The starting design is a 119-residue nanobody set against an excisionase-family DNA binding domain-containing protein from Ruminococcus, or possibly one domain of it.

Target: MDDTSEITETEESQPNTNDVYHTMFADYPDIVGAKQLCEMLDLKYRTVCKFVREGKIPRMPHGRKIRVAKIEVINYVLQRAQNKP

Starting design: QGQLVESGGGLVQPGGSLRLSCADAGSSSSGGIMAWYRQAPGKERELVARITSGGTIYYADFVKGRFTISRDNAKSTLYLQMNSLKPEDTAMYYCARFLLEYGDFVLYWGQGTRVTVSA

Co-folded model of the target and the binder:
């Protein structure tokens, strides 16, 4: 017997914040470069490079070009958003 | 205190048009990503369209060319032109803004504006 009763009565509740960020960036690939990071975070190129160099957003370890998993970008955003009082 | 205020919702017949606006009252900042989400009764909130401060746009598949997102950075205002409206477009429409503030990324929501499409 199939069971499709996953719908809850929480549609008036706040949306799942994780789902919001994933849908907001749904059109970006799983691996993004510096230009895409600038768009996703609304930051200048130098700032993005600084965040990656400082290890705030983990990058893939090889190559000169910045390559970052989209999930790491989203995780960084979620961590900082969750820290607001 | 939400700073985003949506307007332009209402009751319209199928095939009709509406233009939604979202103003960031009390802020002159033009940065960040802005988006429209919608939520129909009994459904999850879903992305309609997203636009970056540089003008890069994404539309959800269900839009199919019927809606146009735009932003006026000088006025800190987001728009959604909705044409060829269908009953399934009936929902509460929410404005969202995502930006870096004081070292933290913040997601703001408006209170929403209701769109009802029925004969």
């Amino acid at each position: 017997m199939d069971d499709t009763s996953e719908i809850t009565e929480t549609e008036e509740s706040q949306p799942n914040t994780n789902d919001v960020y994933h849908t907001m960036f749904a059109d970006y690939p799983d691996i993004v470069g510096a230009k895409q990071l600038c768009e996703m975070l609304d930051l200048k190129y130098r700032t993005v490079c600084k965040f990656v160099r400082e290890g705030k957003i983990p990058r893939m370890p090889h190559g000169r070009k910045i390559r970052v998993a989209k999930i790491e970008v989203i995780n960084y955003v979620l961590q900082r958003a969750q820290n607001k009082p | 205190q939400g700073q985003l205020v949506e307007s332009g919702g209402g009751l319209v017949q199928p095939g009709g048009s509406l233009r939604l606006s979202c103003a960031d009252a009390g802020s002159s900042s033009s940065g960040g990503i802005m988006a429209w989400y919608r939520q129909a009764p009994g459904k999850e909130r879903e992305l309609v369209a997203r636009i970056t401060s540089g003008g890069t746009i994404y539309y959800a598949d269900f839009v199919k060319g019927r809606f146009t997102i735009s932003r006026d950075n000088a006025k800190s205002t987001l728009y959604l032109q909705m044409n060829s409206l269908k009953p399934e477009d009936t929902a509460m429409y929410y404005c969202a803004r995502f930006l870096l503030e004081y070292g933290d990324f913040v997601l703001y929501w408006g209170q929403g504006t209701r769109v009802t499409v029925s004969a």

Numbering is sequential along each chain, not by an antibody scheme. All structures and outcomes come from computed models of the complex, not from measurements.

The binder's CDR3 lays Phe98, Leu100 and Phe105 on a largely hydrophobic surface, while its Asp104 forms a salt bridge with target Arg80. CDR1 and CDR2 reach target Asp42, and the framework rests against target Val20 and Thr23. All mutations are in the binder.

If Leu100 to Trp goes into the binder, is the predicted complex more or less stable?

Result: More stable. Leucine touches target Leu43. Tryptophan keeps that contact, reaches target Phe51, Tyr76 and Arg80, and hydrogen-bonds to the Leu41 backbone. Its broad ring and NH donor probably suit this patch better. This design becomes the running best.

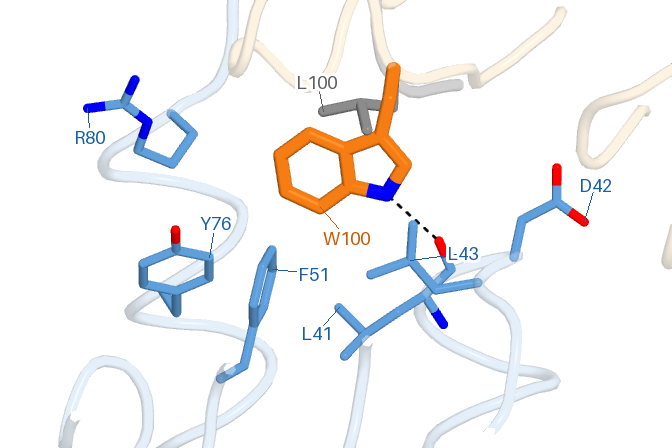
Leu100 to Trp, with the old side chain gray, the new one orange, and target residues including Leu41, Phe51 and Tyr76 blue. In every panel, a dashed line is a polar contact in that particular model; some don't hold up in repeat predictions, and the text doesn't count them.

Do Gly32 to Asn, Arg50 to Val, Phe98 to Met and Val106 to Leu together help, hurt or leave predicted binding unchanged?

Result: They hurt greatly. No reliable placement emerges. The original residues contact the target at Asp42, Asp27, Tyr21 and Lys84 respectively, so the damage could arise at several sites.

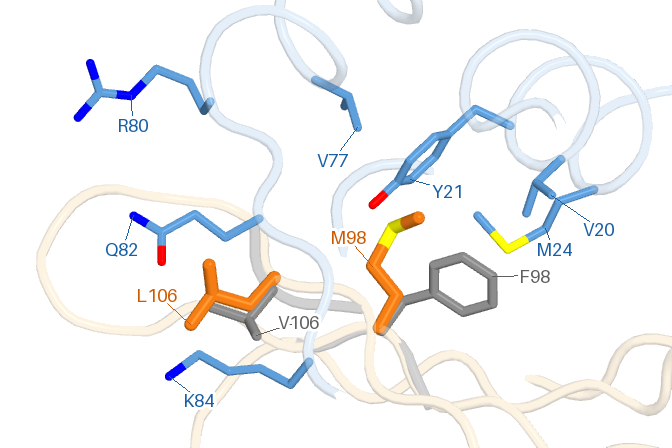
Phe98 to Met and Val106 to Leu, overlaid on the earlier pose near target Tyr21, Met24 and Lys84.

Is the interaction likely to be reinforced by Gly31 to Tyr, Trp100 to Met, Phe105 to Met and Val106 to Lys?

Result: No, it is predicted to be undermined. Met100 loses tryptophan's hydrogen bond and aromatic neighbors, Met105 loses backbone pairing with target Arg80 and Gln82, and Lys106 leaves target Lys84. Flexible chains may replace rings poorly, though no mutation is isolated.

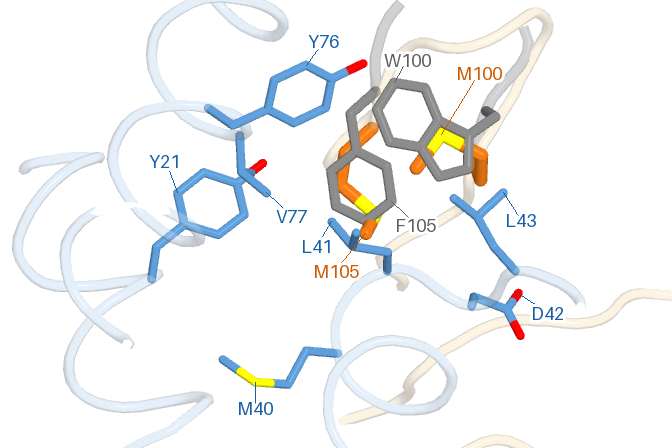
Phe105 to Met and Trp100 to Met, with target Leu41, Leu43 and Val77.

Does the design with Ile33 to Tyr, Trp100 to Ile, Gly103 to Gln and Tyr108 to Glu lose predicted affinity?

Result: Yes, a great deal. Tyr33 adds a hydrogen bond to target Tyr28, but Ile100 falls short of target Phe51 and Tyr76, and Glu108 loses target Lys84. The CDR3 losses plausibly outweigh the gain.

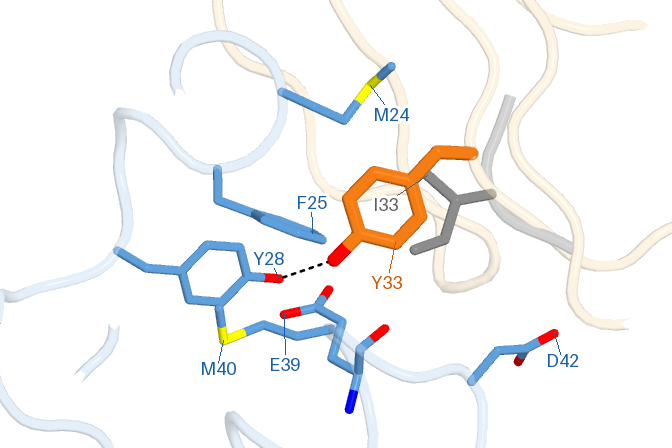
Ile33 to Tyr, with target Met24, Phe25 and Tyr28.

Is Arg50 to Lys predicted to improve on the running best?

Result: No, a step backward. In CDR2, lysine keeps the salt bridge to target Asp27 and the hydrogen bond to the Met24 backbone, but no longer lies against Met24. Arginine's flat tip may cover it better.

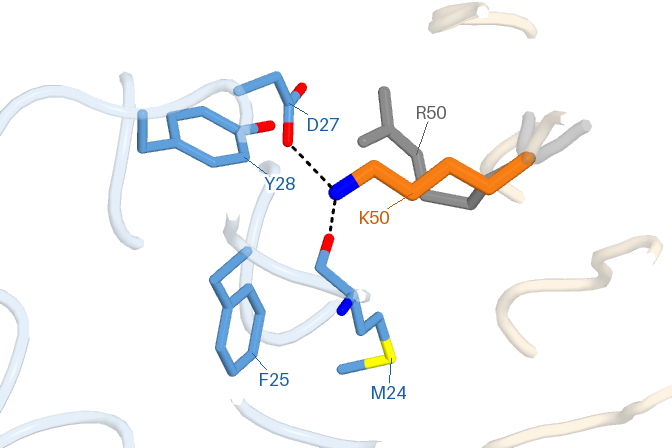
Arg50 to Lys, with target Met24 and Asp27.

With Phe98 to Ser, Asp104 to Phe, Phe105 to Ser and Leu107 to Val, is the modelled complex more or less stable?

Result: Far less stable. Both serines hydrogen-bond to target Tyr21, but the rings' contacts with target Val20, Met24 and Val77 disappear. So do the salt bridge from Asp104 and the backbone pairing at 107. Small polar groups seem poor compensation.

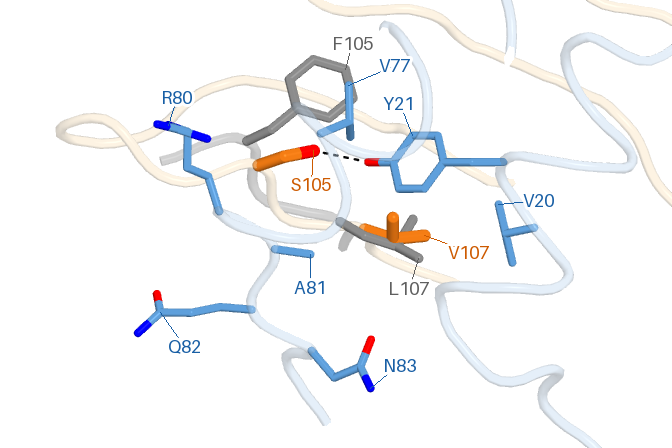
Phe105 to Ser and Leu107 to Val, with target Tyr21, Val77 and Gln82.

How do Arg50 to Gly, Asp104 to Asn, Phe105 to Val and Leu107 to Tyr rate in prediction: helpful, harmful or neutral?

Result: Very harmful. The binder shifts, losing salt bridges to target Asp27 and Arg80 and backbone pairing along Arg80, Gln82 and Lys84. No single mutation can be blamed.

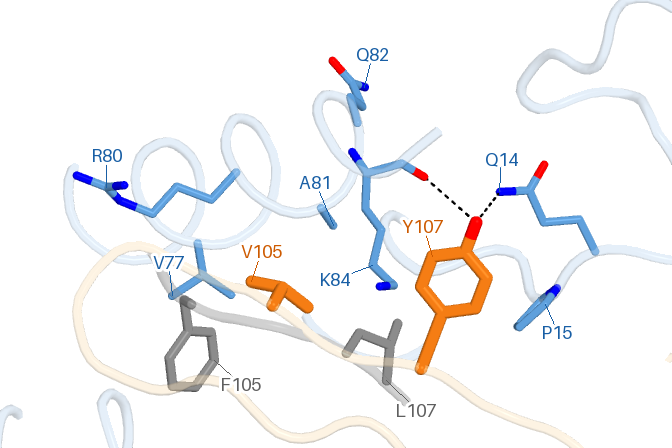
Phe105 to Val and Leu107 to Tyr, with target Pro15, Arg80 and Ala81.

Is Leu107 to Ala likely to reinforce the interaction?

Result: No, it is predicted to stay as is. Alanine keeps leucine's backbone hydrogen bonds with target Gln82 and Lys84, suggesting that the main chain does the work. The running best retains leucine.

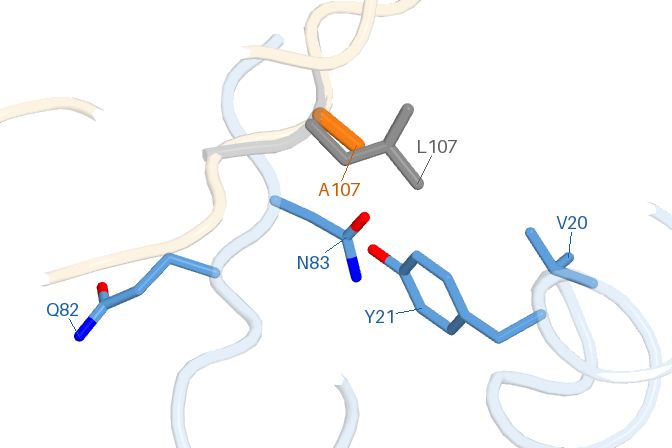
Leu107 to Ala, with target Tyr21 and Gln82.

Does the Thr52 to Leu design lose predicted affinity?

Result: Yes. Both CDR2 residues only graze target Tyr28 and Glu39, but binder Gly32 loses its hydrogen bond to target Asp42. The larger side chain may act indirectly.

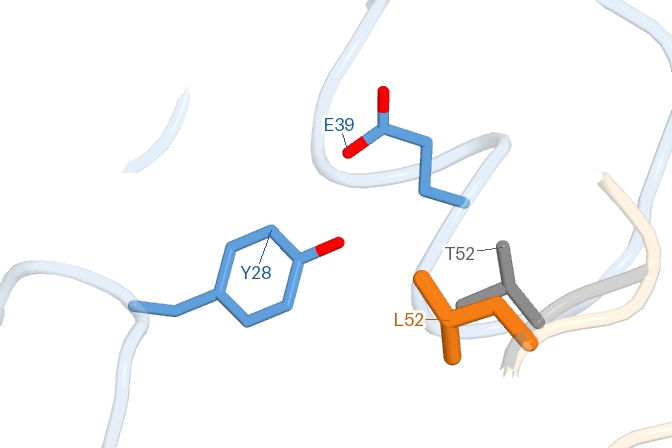
Thr52 to Leu, with target Tyr28 and Glu39.

Is Gly103 to Ala expected to improve on the running best?

Result: No, a large step backward. Glycine's backbone hydrogen-bonds to target Arg80, whereas the alanine design cannot be placed with confidence. CDR3 may favor glycine's flexibility here.

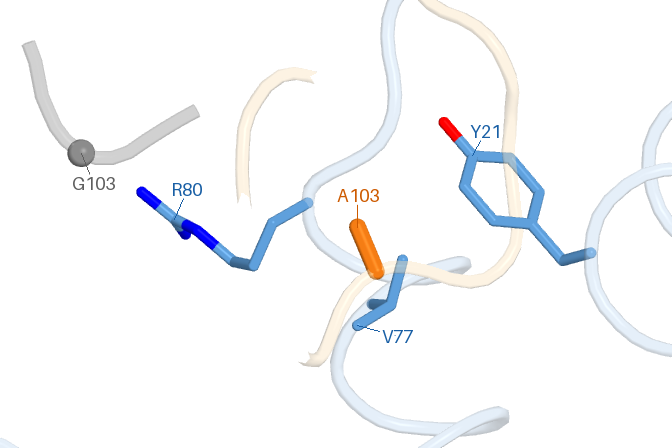
Gly103 to Ala, overlaid on the earlier pose near target Arg80.

If Arg50 to Lys, Thr56 to His, Tyr102 to Gly and Leu107 to Ala go in together, is the predicted complex more or less stable?

Result: More stable. His56 keeps threonine's hydrogen bond to target Glu39 and also leans against it, while binder Trp109 gains a hydrogen bond to target Asn83. Position 102 has no lasting contact either way. Since Lys50 alone hurts and Ala107 alone is neutral, the gain may come from His56, Gly102 or the combination. All four carry forward.

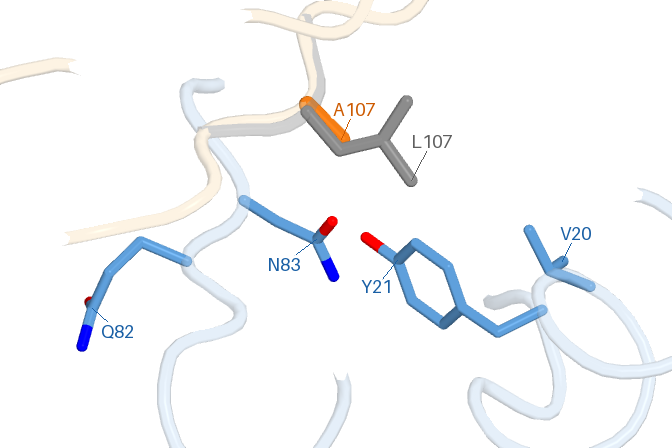
Leu107 to Ala, with target Gln82 and Asn83.

Is Phe105 to Leu predicted to help, hurt or be neutral?

Result: It hurts. Leucine preserves the backbone pairing and still touches target Tyr21 and Val77, but loses packing against Met24 and Arg80. The wider ring apparently fills this site better.

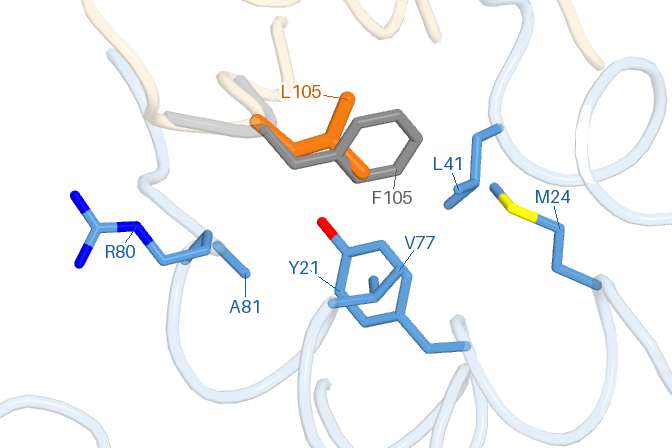
Phe105 to Leu, with target Tyr21, Met24 and Val77.

Is the interaction likely to be reinforced by Ile33 to Leu?

Result: No, it is modelled as about the same. Both similarly sized CDR1 residues rest on target Asp42. Leucine adds a backbone hydrogen bond there without evident benefit and is not kept.

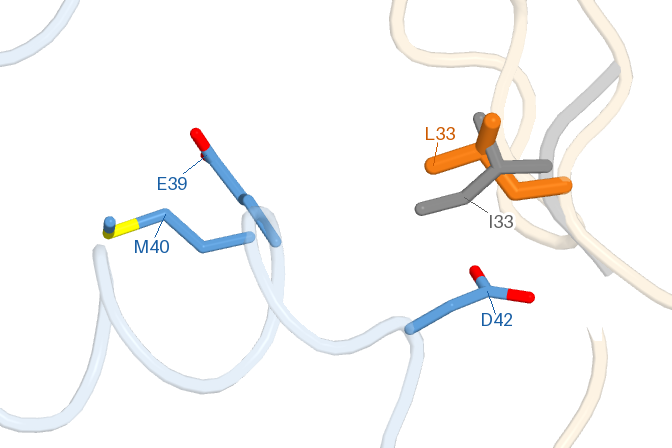
Ile33 to Leu, with target Met40 and Asp42.

Does the Ser53 to Ala design lose predicted affinity?

Result: No, it is preserved. Removing this CDR2 hydroxyl removes a hydrogen bond to target Asp42. That bond may be dispensable, or offset by new contacts such as binder Glu101's salt bridge to target Lys84. Serine stays.

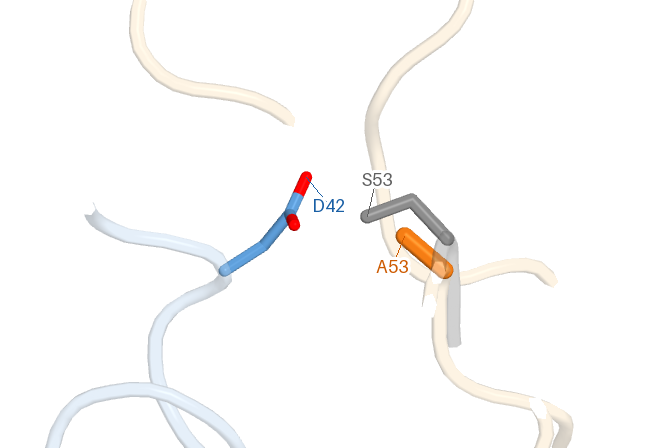
Ser53 to Ala, with target Asp42.

Is Tyr58 to Gly predicted to improve on the running best?

Result: Yes, an improvement. This CDR2 tyrosine lies against target Asp27, while glycine makes no lasting contact, so the contacts do not explain the gain. Gly58 carries forward.

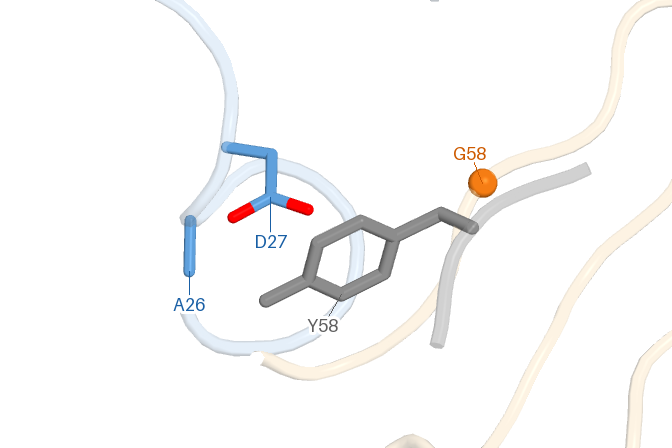
Tyr58 to Gly, with target Ala26 and Asp27.

With Thr52 to Ser, Gly103 to Tyr, Phe105 to Arg and Ala107 to Val, is the computed complex more or less stable?

Result: Far less stable. Arg105 loses target Met24 and Val77, and the backbone bonds from positions 105 and 107 to target Gln82 and Lys84 vanish. Charge in a hydrophobic site is one possible cause among several.

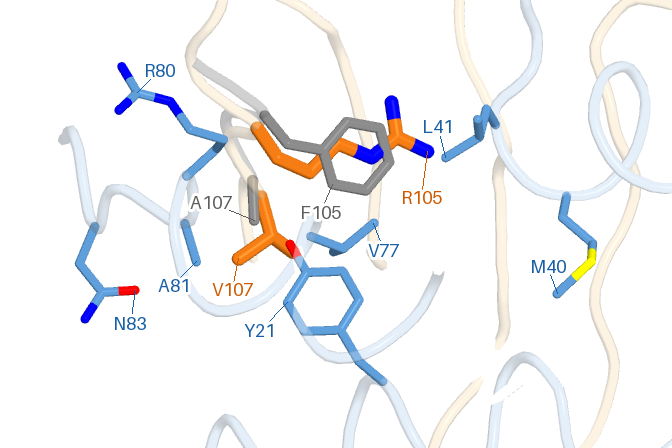
Phe105 to Arg and Ala107 to Val, with target Tyr21, Val77 and Arg80.

How does Tyr108 to Asn rate in prediction: helpful, harmful or neutral?

Result: Neutral. Both residues touch target Lys84, so a ring seems unnecessary at this end of CDR3. The mutation is not kept.

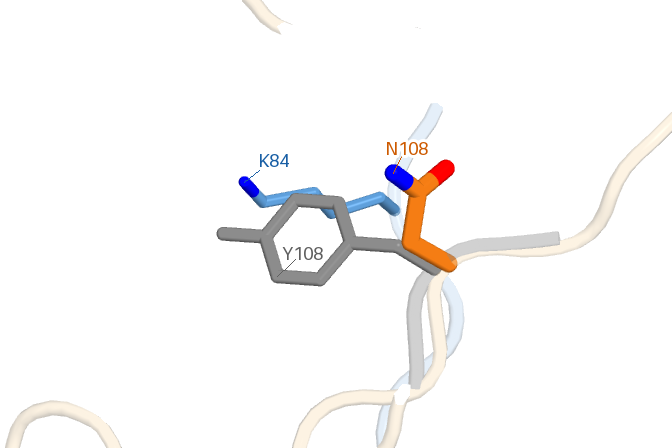
Tyr108 to Asn, with target Lys84.

Is Ile33 to Lys likely to reinforce the interaction?

Result: No, it is predicted to be severely undermined. Isoleucine touches target Asp42, but despite its complementary charge, lysine yields no dependable pose. Nearby target Met24, Phe25 and Met40 may make the site too hydrophobic.

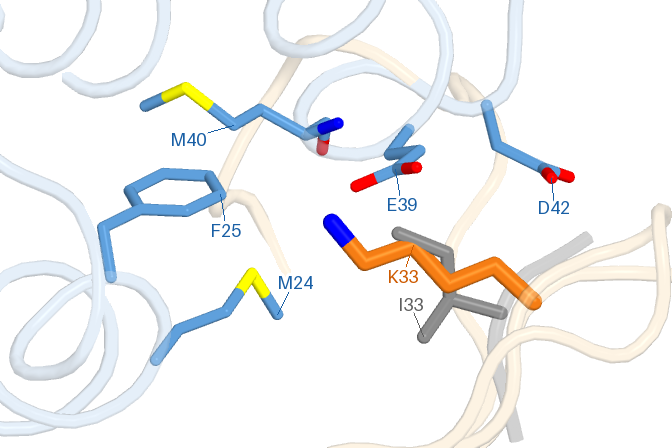
Ile33 to Lys, overlaid on the earlier pose near target Phe25, Met40 and Asp42.

Does the Trp100 to Pro design lose predicted affinity?

Result: Yes. Proline touches target Asp42 and Leu43 but gives up Phe51, Tyr76, Arg80 and the hydrogen bond to Leu41, probably because it lacks both reach and an NH donor.

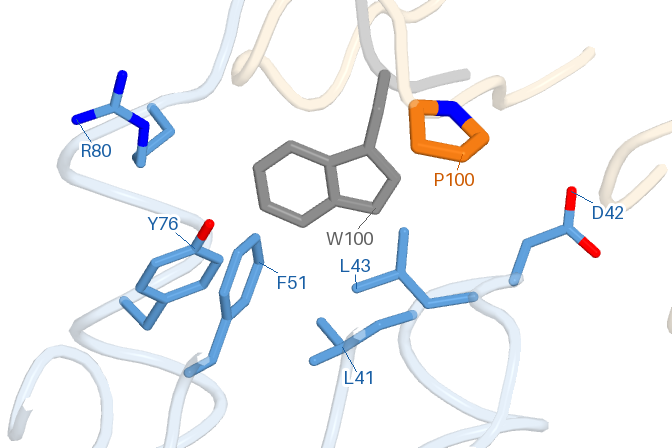
Trp100 to Pro, with target Leu43, Phe51 and Tyr76.

The overall best carries Arg50 to Lys, Thr56 to His, Tyr58 to Gly, Leu100 to Trp, Tyr102 to Gly and Leu107 to Ala. It is predicted to bind far better than the start, with a confidently modelled interface.

Final design: QGQLVESGGGLVQPGGSLRLSCADAGSSSSGGIMAWYRQAPGKERELVAKITSGGHIGYADFVKGRFTISRDNAKSTLYLQMNSLKPEDTAMYYCARFLWEGGDFVAYWGQGTRVTVSA

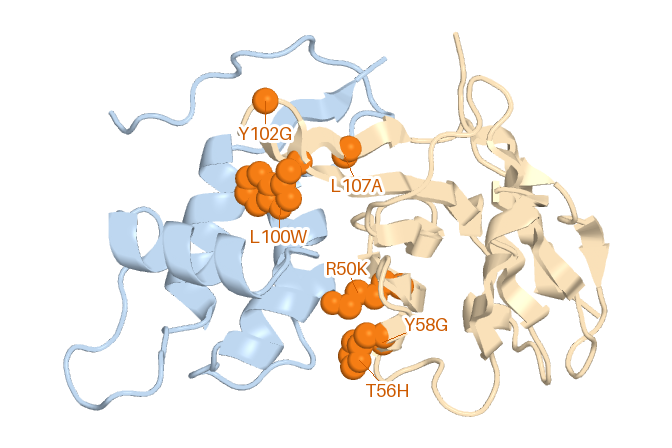
The final complex, with the target pale blue, the binder pale orange and mutated side chains as orange spheres.

The predictions favor an interface carried by CDR3: tryptophan at 100 against target Phe51 and Tyr76, phenylalanine at 105 against target Tyr21, Met24 and Val77, and glycine at 103. They also favor backbone pairing from binder positions 105 and 107 to the target strand around Gln82, with alanine or leucine at 107. Binder Phe98 and Asp104 look worth keeping for hydrophobic contact and a salt bridge, though neither is tested alone.

Elsewhere in the binder, they favor an aliphatic residue at 33, a long basic one at 50 and glycine over tyrosine at 58, while tolerating alanine at 53 and asparagine at 108. They argue against lysine at 33, leucine at 52, any side chain at 103, and giving up the aromatic rings at 100 or 105.